# Shaping a nanobody against a Streptomyces GIY-YIG nuclease family protein

The target is a GIY-YIG nuclease family protein from Streptomyces, possibly just one domain of it. The binder is a 125-residue nanobody. Every structure and binding effect described here is computed, and none is measured.

Target sequence: MNDVAFAIGNFDEETGYRPLHIPDRGHENVVYFILNGNRVKIGTTTHLRNRVRALALAPRNVIACVPGDRRKEDELHARFSELRIGRTEWFAFEDPIADAVNDWHARAIVLRRHANANLFAVPHGA

Starting nanobody: QVQLVESGGGSVQAGGSLRLSCVASGDVSRVNSYGWFRQAPGKEREGVAALFLIVGSTYYADSVKGRFTVSLDNAKNTVYLQMNSLKPEDTALYYCAATGLLRPHLLNPERYDYWGQGTQVTVSA

Predicted complex (target, then binder):
């Protein structure tokens, strides 16, 4: 069941920013970044579409999605710990997170161009 | 490589209304946010309104909240600033700005990479 690859920050050059396809079914474990207002939720799931629905948000609220499980989630929580809101999985939307997401978007665009030219490259997160 | 051209400025009496337009061209599909800024003589440029496209939200300076509305016509790549109940203190050169990056604090002019030339709004008492 690895028929959908998540690209971090996949930009549609015609229509602007949007996440890569979110499967209707379970998928490999990912660490997601979901933006709501001035806060970002950083969590892990194998059912991202259900997670977005549970938050009463829309797919466009997913600003980044990297491969990984609880270990990757812990790594990212530690990386952004100064932005963490209490003991929740929500973080203030500030430059450290925005910069990381923008960097991932830029790398995903480069990998997309190489994949289109070579057919076999698959993007993955940092 | 985004070009921005403002229009719709002019003179109006206090209590009046104006609608500013900002036509975006070039790599517009890469824009994540548009903002309106203003600068009065001898003052710093300040954020007025912003449109955050990725989540479809808008932000306003407290001084204009309830009086100004920012919107986007995607078909025309045109950002509008509807200004109602204008006051003399709204007199300024108004700028449209854009960024292709996902950024917080969109009323901060340092967040924007592309700028228009500005259009003058003058509100007389």
């Amino acid at each position: 069941m690895n028929d959908v690859a998540f690209a971090i920050g996949n930009f549609d050059e015609e229509t602007g920013y949007r996440p890569l396809h979110i499967p209707d079914r379970g998928h490999e474990n990912v660490v997601y970044f979901i933006l709501n207002g001035n806060r970002v939720k950083i969590g892990t799931t194998t059912h991202l579409r259900n997670r977005v629905r549970a938050l009463a948000l829309a797919p466009r609220n997913v600003i980044a999605c990297v491969p990984g499980d609880r270990r990757k989630e812990d790594e990212l929580h530690a990386r952004f710990s100064e932005l963490r809101i209490g003991r929740t999985e929500w973080f203030a939307f500030e430059d450290p997170i925005a910069d990381a997401v923008n960097d991932w978007h830029a790398r995903a665009i480069v990998l997309r161009r190489h994949a289109n030219a070579n057919l076999f490259a698959v993007p993955h997160g940092a | 490589q985004v070009q921005l051209v403002e229009s719709g400025g002019g003179s109006v009496q206090a209590g009046g209304s104006l609608r500013l337009s900002c036509v975006a061209s070039g790599d517009v599909s890469r824009v994540n946010s548009y903002g309106w800024f203003r600068q009065a003589p001898g003052k710093e440029r300040e954020g007025v309104a912003a449109l955050f496209l990725i989540v479809g939200s808008t932000y306003y300076a407290d001084s204009v909240k309830g009086r100004f509305t920012v919107s986007l016509d995607n078909a025309k790549n045109t950002v509008y600033l509807q200004m109602n109940s204008l006051k003399p203190e709204d007199t300024a050169l108004y700028y449209c700005a854009a960024t292709g990056l996902l950024r917080p604090h969109l009323l901060n002019p340092e967040r924007y990479d592309y700028w228009g030339q500005g259009t003058q709004v003058t509100v007389s008492a």

Numbering runs sequentially along each chain, with no antibody scheme. The site on the target takes in a loop from N10 to P19, strand residues L35 and I63, the loop pair G37 and N38, helical R60, and a stretch from F93 to N102 that runs from loop into helix.

Each candidate mutates the best design so far, called the parent.

## 1. Position 29

The first mutation is S to V at position 29, in CDR1. The serine hydrogen-bonds to the backbone of the target's E13 and G16 and touches E14 and T15.

The predicted consequence is preserved binding, so the parent stays. Valine keeps only a contact with G16, which suggests that the serine's hydrogen bonds contribute little.

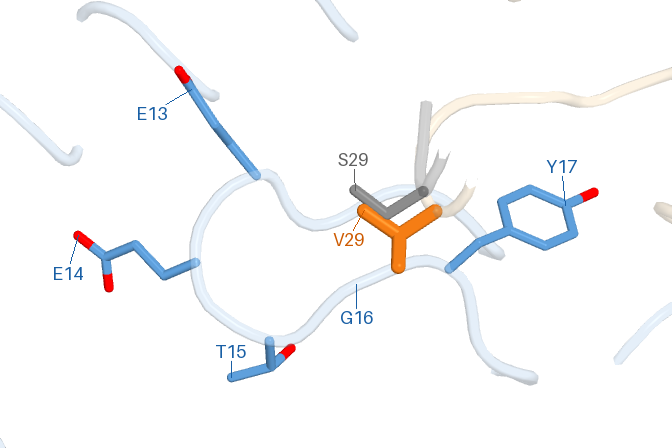
S to V at position 29 beside the target's E13 to Y17, with the old side chain gray, the new one orange and target residues blue. Here and below, any dashes link polar atoms that lie close in one sampled model; only those that persist from model to model count as bonds in the text.

## 2. Positions 54 and 56

CDR2 takes I to T at position 54 and G to R at position 56. The isoleucine rests against the target's Y17, and the glycine grazes its R60.

Judged against the parent, the modelled hold is firmer, and this candidate becomes the parent. Threonine still meets Y17, while arginine lies against R60. The added contact may outweigh the repulsion between like charges, though neither mutation is tested alone.

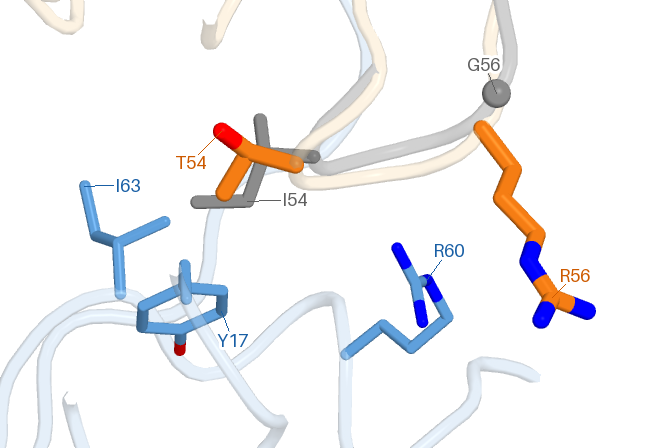
I to T at position 54 and G to R at position 56, with the target's Y17, R60 and I63.

## 3. Positions 29 and 104

Next come S to R at position 29 and P to V at position 104, in CDR3. The serine now only skims the target's T15 to Y17, and the proline sits against F93 and E94.

In simulations, this candidate is predicted to bind about as favorably as the parent, which stays. Arginine hydrogen-bonds to the target's backbone at E14 and Y17. Valine covers the proline's partners plus D95, plausibly because it is similarly compact and nonpolar.

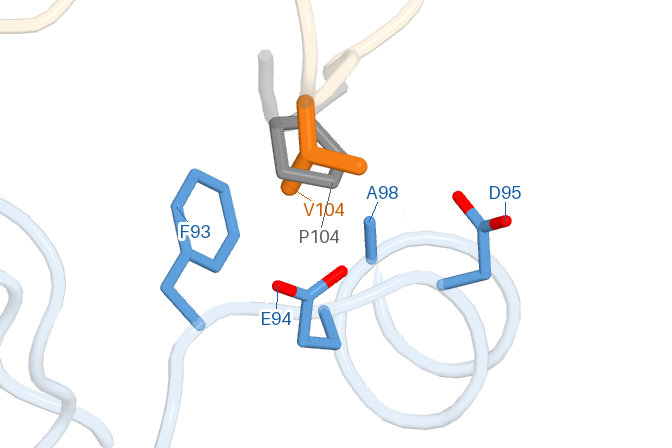
P to V at position 104, with the target's F93, E94, D95 and A98.

## 4. Positions 30, 55, 59 and 102

This candidate combines R to N at position 30, V to S at 55, Y to F at 59 and L to R at 102. The arginine and tyrosine brush the target's E13 and G37, respectively, and the valine touches L35. The leucine contacts I63 and F93, with a backbone hydrogen bond to the target's N102.

The combination is predicted to be far inferior to the parent and is dropped. No reliable binding arrangement emerges. Putting a charge against hydrophobic I63 and F93 is one suspect among four changes.

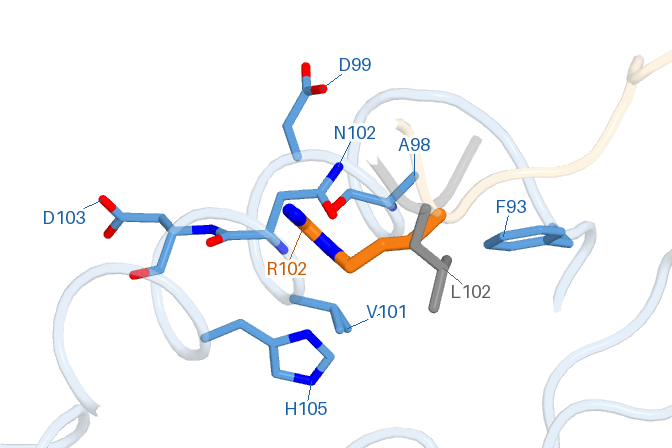
L to R at position 102, laid onto the parent's pose, with target residues including F93, V101 and N102.

## 5. Positions 32, 52, 53 and 100

The mutations are N to A at position 32, F to R at 52, L to R at 53 and G to D at 100. The asparagine just reaches the target's Y17, the phenylalanine lies against L35 and F93, and the leucine grazes R60. The glycine has no steady partner.

The computed binding verdict is favorable, and all four carry forward. The binder's A32 and R53 both meet the target's Y17, while R52 keeps the phenylalanine's contacts, perhaps through its long hydrocarbon stem. D100 has no steady partner either. Closer enclosure of Y17 may explain the gain.

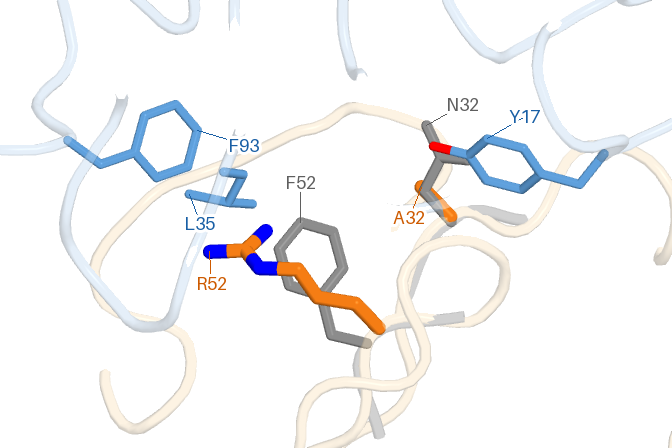
F to R at position 52 and N to A at position 32, with the target's Y17, L35 and F93.

## 6. Position 54

T to I at position 54 restores the starting residue. In the parent, threonine touches the target's N10 and Y17.

The predicted consequence is strengthened binding, making this the new parent. Isoleucine spans the target's Y17, R18 and P19, and the binder's R53, D100 and L102 each gain a hydrogen bond to Y17. The larger nonpolar side chain appears to seat the loop better, which hints that the arginine drove candidate 2's gain.

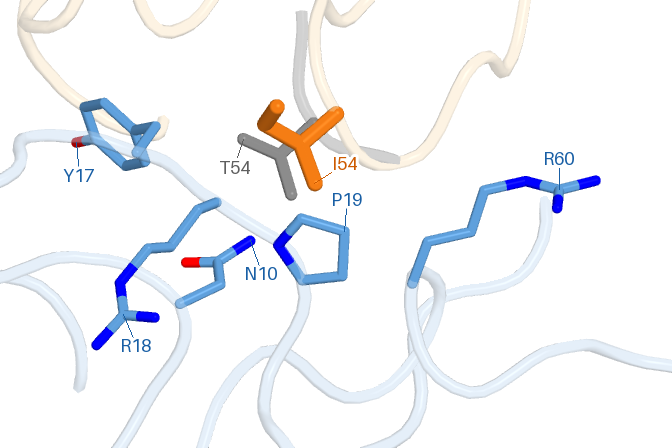
T to I at position 54, with the target's N10, Y17, R18, P19 and R60.

## 7. Positions 53 and 104

This candidate pairs R to T at position 53 with P to G at position 104. The arginine hydrogen-bonds to the backbone of the target's Y17, and the proline covers F93, E94 and D95.

Its modelled hold is far looser than the parent's, so it is set aside. The nanobody adopts a different pose, with threonine lacking a steady partner and glycine just reaching the target's D99. Lost reach at 53 or added flexibility at 104 could be responsible.

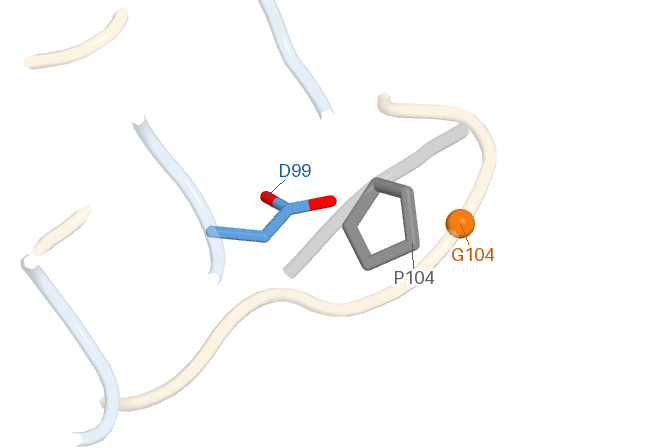
P to G at position 104, with the parent laid onto the new pose and the target's D99 drawn.

## 8. Position 103

Here the mutation is R to L at position 103, where the arginine makes only glancing contact with the target's F93.

In simulations, the variant is predicted to bind less favorably, and the parent stays. Leucine is just as peripheral, so direct contacts do not explain the drop. The effect may be indirect, since the neighboring L102 loses its hydrogen bond to the target's Y17 and its contact with V101.

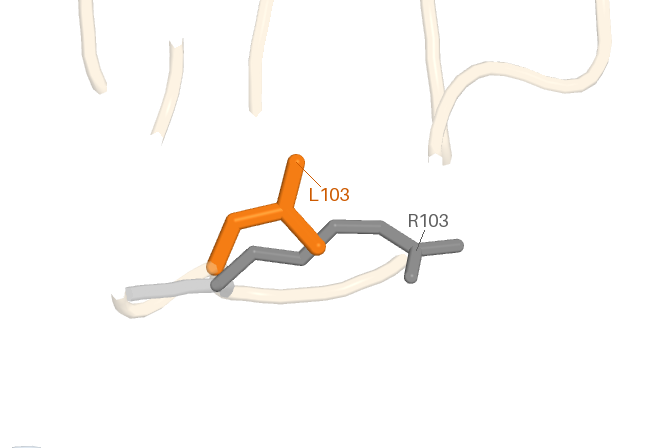
R to L at position 103, with no target residue close enough to draw.

## 9. Positions 56 and 104

R to D at position 56 comes with P to K at position 104. The arginine lies against the target's like-charged R60, and the proline against F93 to D95.

The pair is predicted to leave the binder far inferior, and it is discarded. Aspartate forms a salt bridge with R60, and lysine hydrogen-bonds to the target's N38. However, lysine gives up F93 and D95, and the binder's I54 loses R18 and P19. The new polar contacts apparently cannot replace the lost packing.

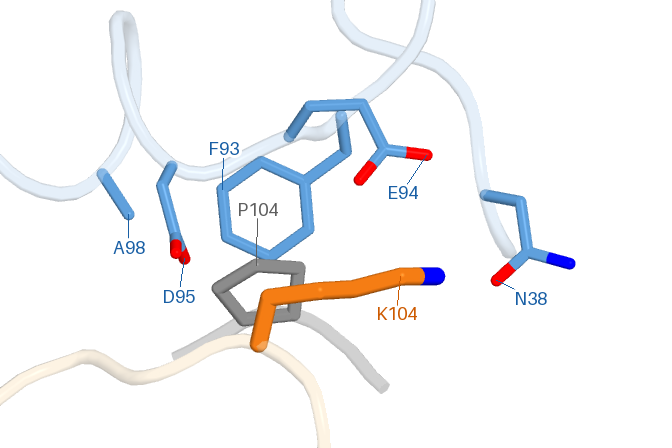
P to K at position 104, with the target's N38, F93, E94, D95 and A98.

## 10. Positions 55 and 56

The mutations are V to Q at position 55 and R to Q at position 56. The old residues touch the target's L35 and R60, respectively.

The computed verdict is neutral, and the parent stays. Q55 trades L35 for hydrogen bonds with R60, and Q56 still lies against R60. Position 56 seems not to need a positive charge.

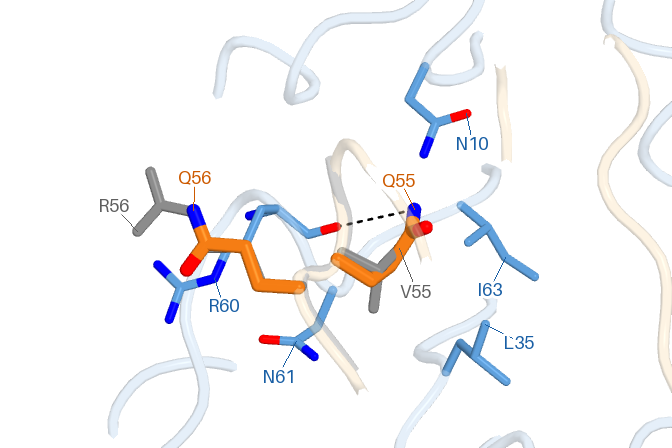
V to Q at position 55 and R to Q at position 56, with target residues including L35, R60 and I63.

## 11. Position 53

R to L at position 53 brings back the starting leucine. The arginine it replaces hydrogen-bonds to the backbone of the target's Y17.

The predicted consequence is greatly weakened binding, so arginine stays. Leucine finds no steady partner, and the binder's D100 and L102 also lose their hydrogen bonds to Y17. Arginine's long, hydrogen-bonding side chain probably organizes this network, which would also fit the threonine result in candidate 7.

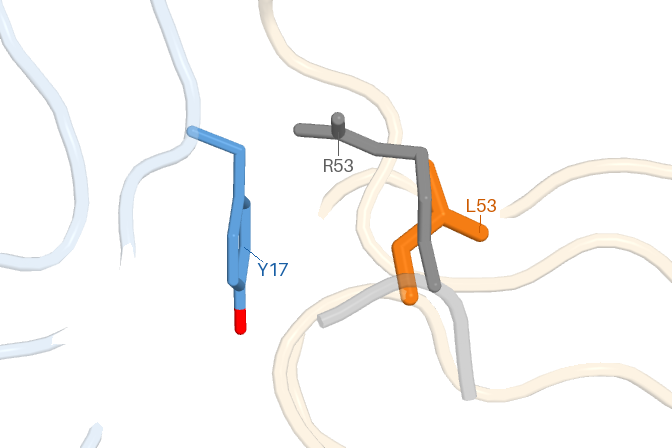
R to L at position 53, with the target's Y17.

## 12. Position 102

The mutation is L to Y at position 102. Leucine contacts the target's I63, F93 and V101, and its backbone hydrogen-bonds to Y17 and N102.

Judged against the parent, the modelled hold is neither firmer nor looser, and leucine is kept. Tyrosine retains the target's I63 and N102, hydrogen-bonds to its N10 and touches its Y17 and H105. These contacts seem to offset the loss of F93 and V101.

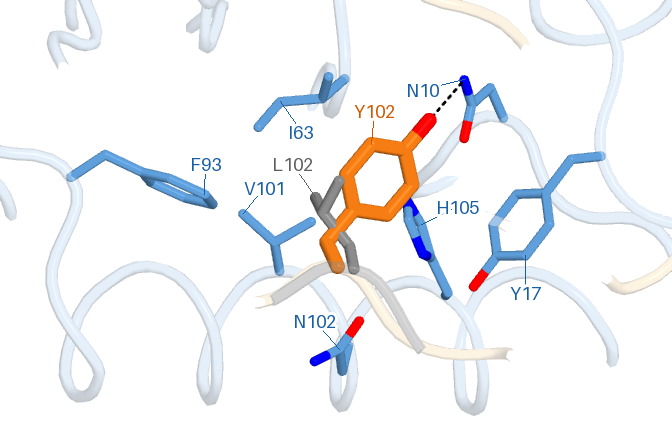
L to Y at position 102, with target residues including N10, Y17, I63 and F93.

## 13. Positions 29 and 100

S to V at position 29 is now paired with D to E at position 100. Both old residues hydrogen-bond to the target's Y17 through their backbones.

In simulations, this candidate's predicted binding is less favorable, and the parent stays. Valine touches the target's T15, glutamate only skims Y17, and both hydrogen bonds disappear. The valine was tolerated in candidate 1, but on a different parent, so glutamate cannot take the blame alone.

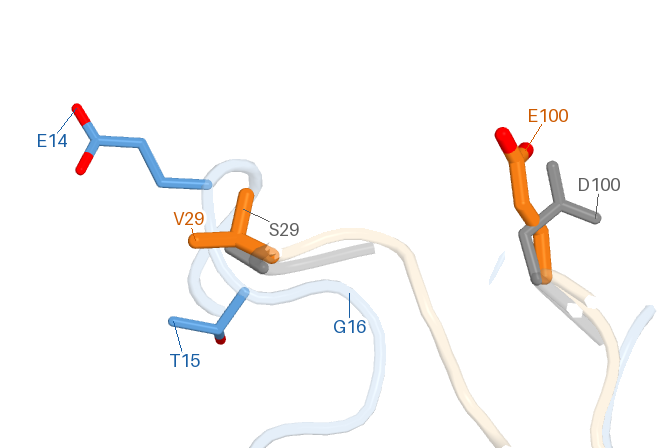
S to V at position 29 and D to E at position 100, with the target's E14, T15 and G16.

## 14. Positions 56, 59, 100 and 101

This set is R to Q at position 56, Y to W at 59, D to L at 100 and L to F at 101. In order, the old residues meet the target's R60, the G37 and N38 pair, Y17, and N102.

The result is predicted to be on par with the parent, which stays. Each replacement keeps those partners, though tryptophan lacks the tyrosine's hydrogen bond to G37. Leucine preserves the backbone bond to Y17, suggesting that position 100 need not be acidic.

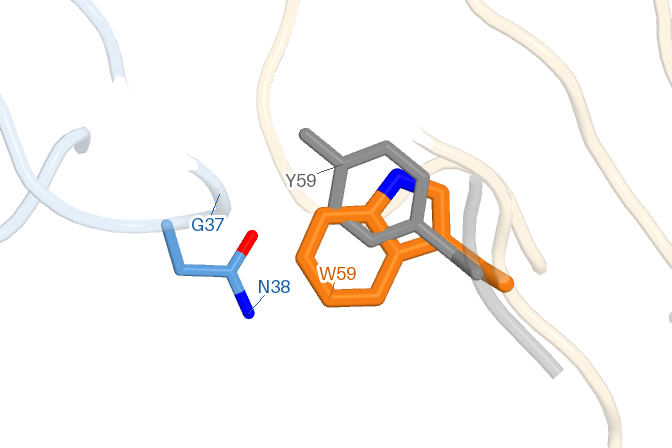
Y to W at position 59, with the target's G37 and N38.

## 15. Positions 55 and 104

V to N at position 55 joins P to S at position 104. The valine rests on the target's L35, and the proline on F93 to D95.

The computed verdict is strongly unfavorable, and neither is kept. Asparagine shifts to the target's R60, and serine hydrogen-bonds to D95. Meanwhile the binder's S29, A32 and R53 all lose their contacts with Y17, a likely source of the drop.

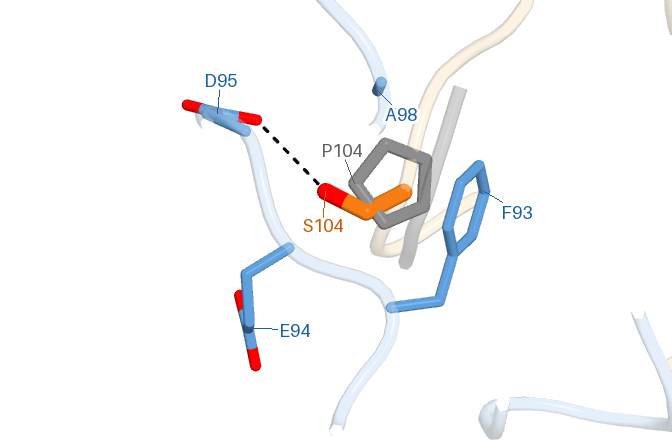
P to S at position 104, with the target's F93, E94, D95 and A98.

## 16. Position 102

L to V at position 102 shortens the side chain that touches the target's I63, F93 and V101.

The predicted consequence is sharply weakened binding, and leucine stays. The complex no longer settles into a trustworthy pose. Since the larger tyrosine is tolerated, valine is probably too short, or its branching near the backbone disturbs the loop.

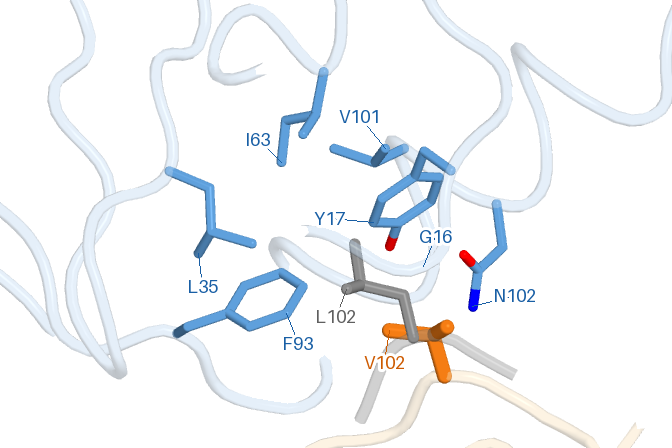
L to V at position 102, with target residues including I63, F93, V101 and N102.

## 17. Positions 32 and 104

The mutations are A to L at position 32 and P to F at position 104. The alanine lies against the target's Y17, and the proline against F93 to D95.

The modelled hold is much looser than the parent's, so both are dropped. Leucine adds the target's I8, but phenylalanine loses D95, and the binder's D100 loses its hydrogen bond to Y17. Extra bulk at either position may displace neighboring contacts.

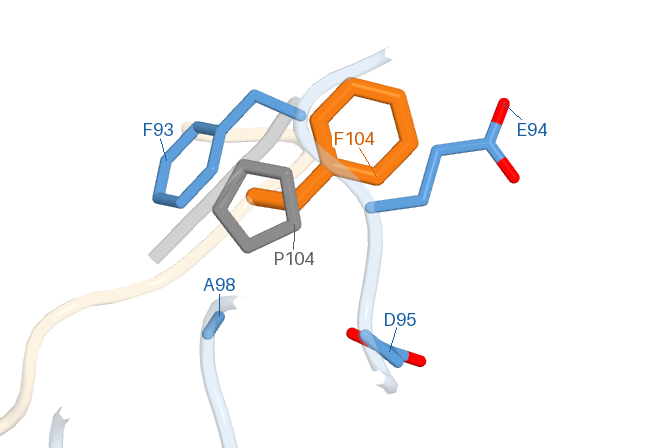
P to F at position 104, with the target's F93, E94, D95 and A98.

## 18. Positions 101 and 102

This candidate has L to W at position 101 and L to P at position 102. The first leucine touches the target's N102. The second contacts I63, F93 and V101 and makes backbone hydrogen bonds to Y17 and N102.

In simulations, the variant is predicted to bind far less favorably, and the parent stays. No dependable pose is found. Proline cannot donate a backbone hydrogen bond and has little reach, making it the likelier cause, though tryptophan may contribute.

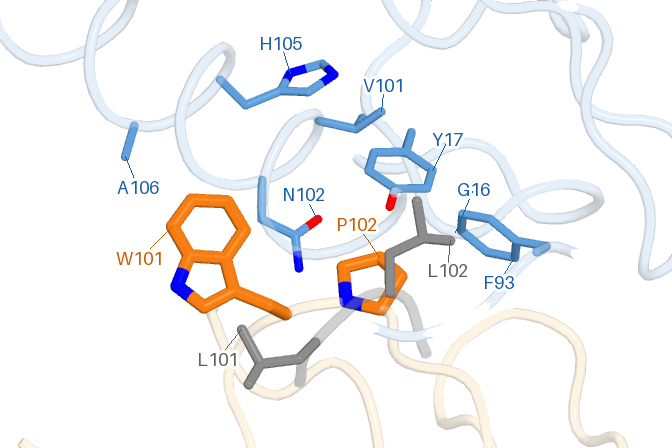
L to P at position 102 and L to W at position 101, with target residues including Y17, F93 and N102.

## The best design

Candidate 6 is the best overall, with a confidently modelled interface and far better predicted binding than the start. It carries N to A at position 32, F to R at 52, L to R at 53, G to R at 56 and G to D at 100.

Final nanobody: QVQLVESGGGSVQAGGSLRLSCVASGDVSRVASYGWFRQAPGKEREGVAALRRIVRSTYYADSVKGRFTVSLDNAKNTVYLQMNSLKPEDTALYYCAATDLLRPHLLNPERYDYWGQGTQVTVSA

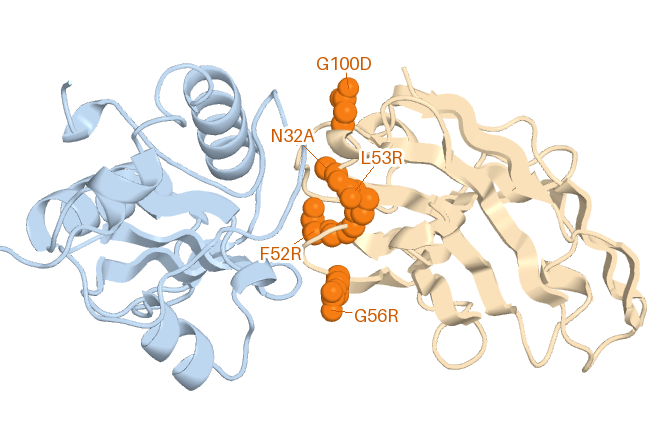
The whole final complex, with the target pale blue, the binder pale orange and side chains that differ from the start as orange spheres.

## What this target wants

The predictions favor a binder that surrounds the target's Y17, with arginine at position 53 to bond to its backbone and isoleucine at 54 to cover Y17 through P19. Backbone bonds from positions 29, 100 and 102 and a small alanine at 32 complete the cluster.

At position 102, they favor a large, mostly nonpolar side chain that reaches the target's I63: leucine or tyrosine, but not valine. At 104, compact proline, or possibly valine, suits F93 to D95. Arginine is preferred over leucine at 103, despite little direct contact. Positions 55, 56, 59 and 101 appear more forgiving.

The predictions argue against leucine at 53 and threonine at 54. On weaker evidence from combined mutations, they also disfavor threonine at 53, arginine or proline at 102, and glycine, serine, lysine or phenylalanine at 104. A new salt bridge or hydrogen bond is not expected to pay if it loosens the grip around the target's Y17.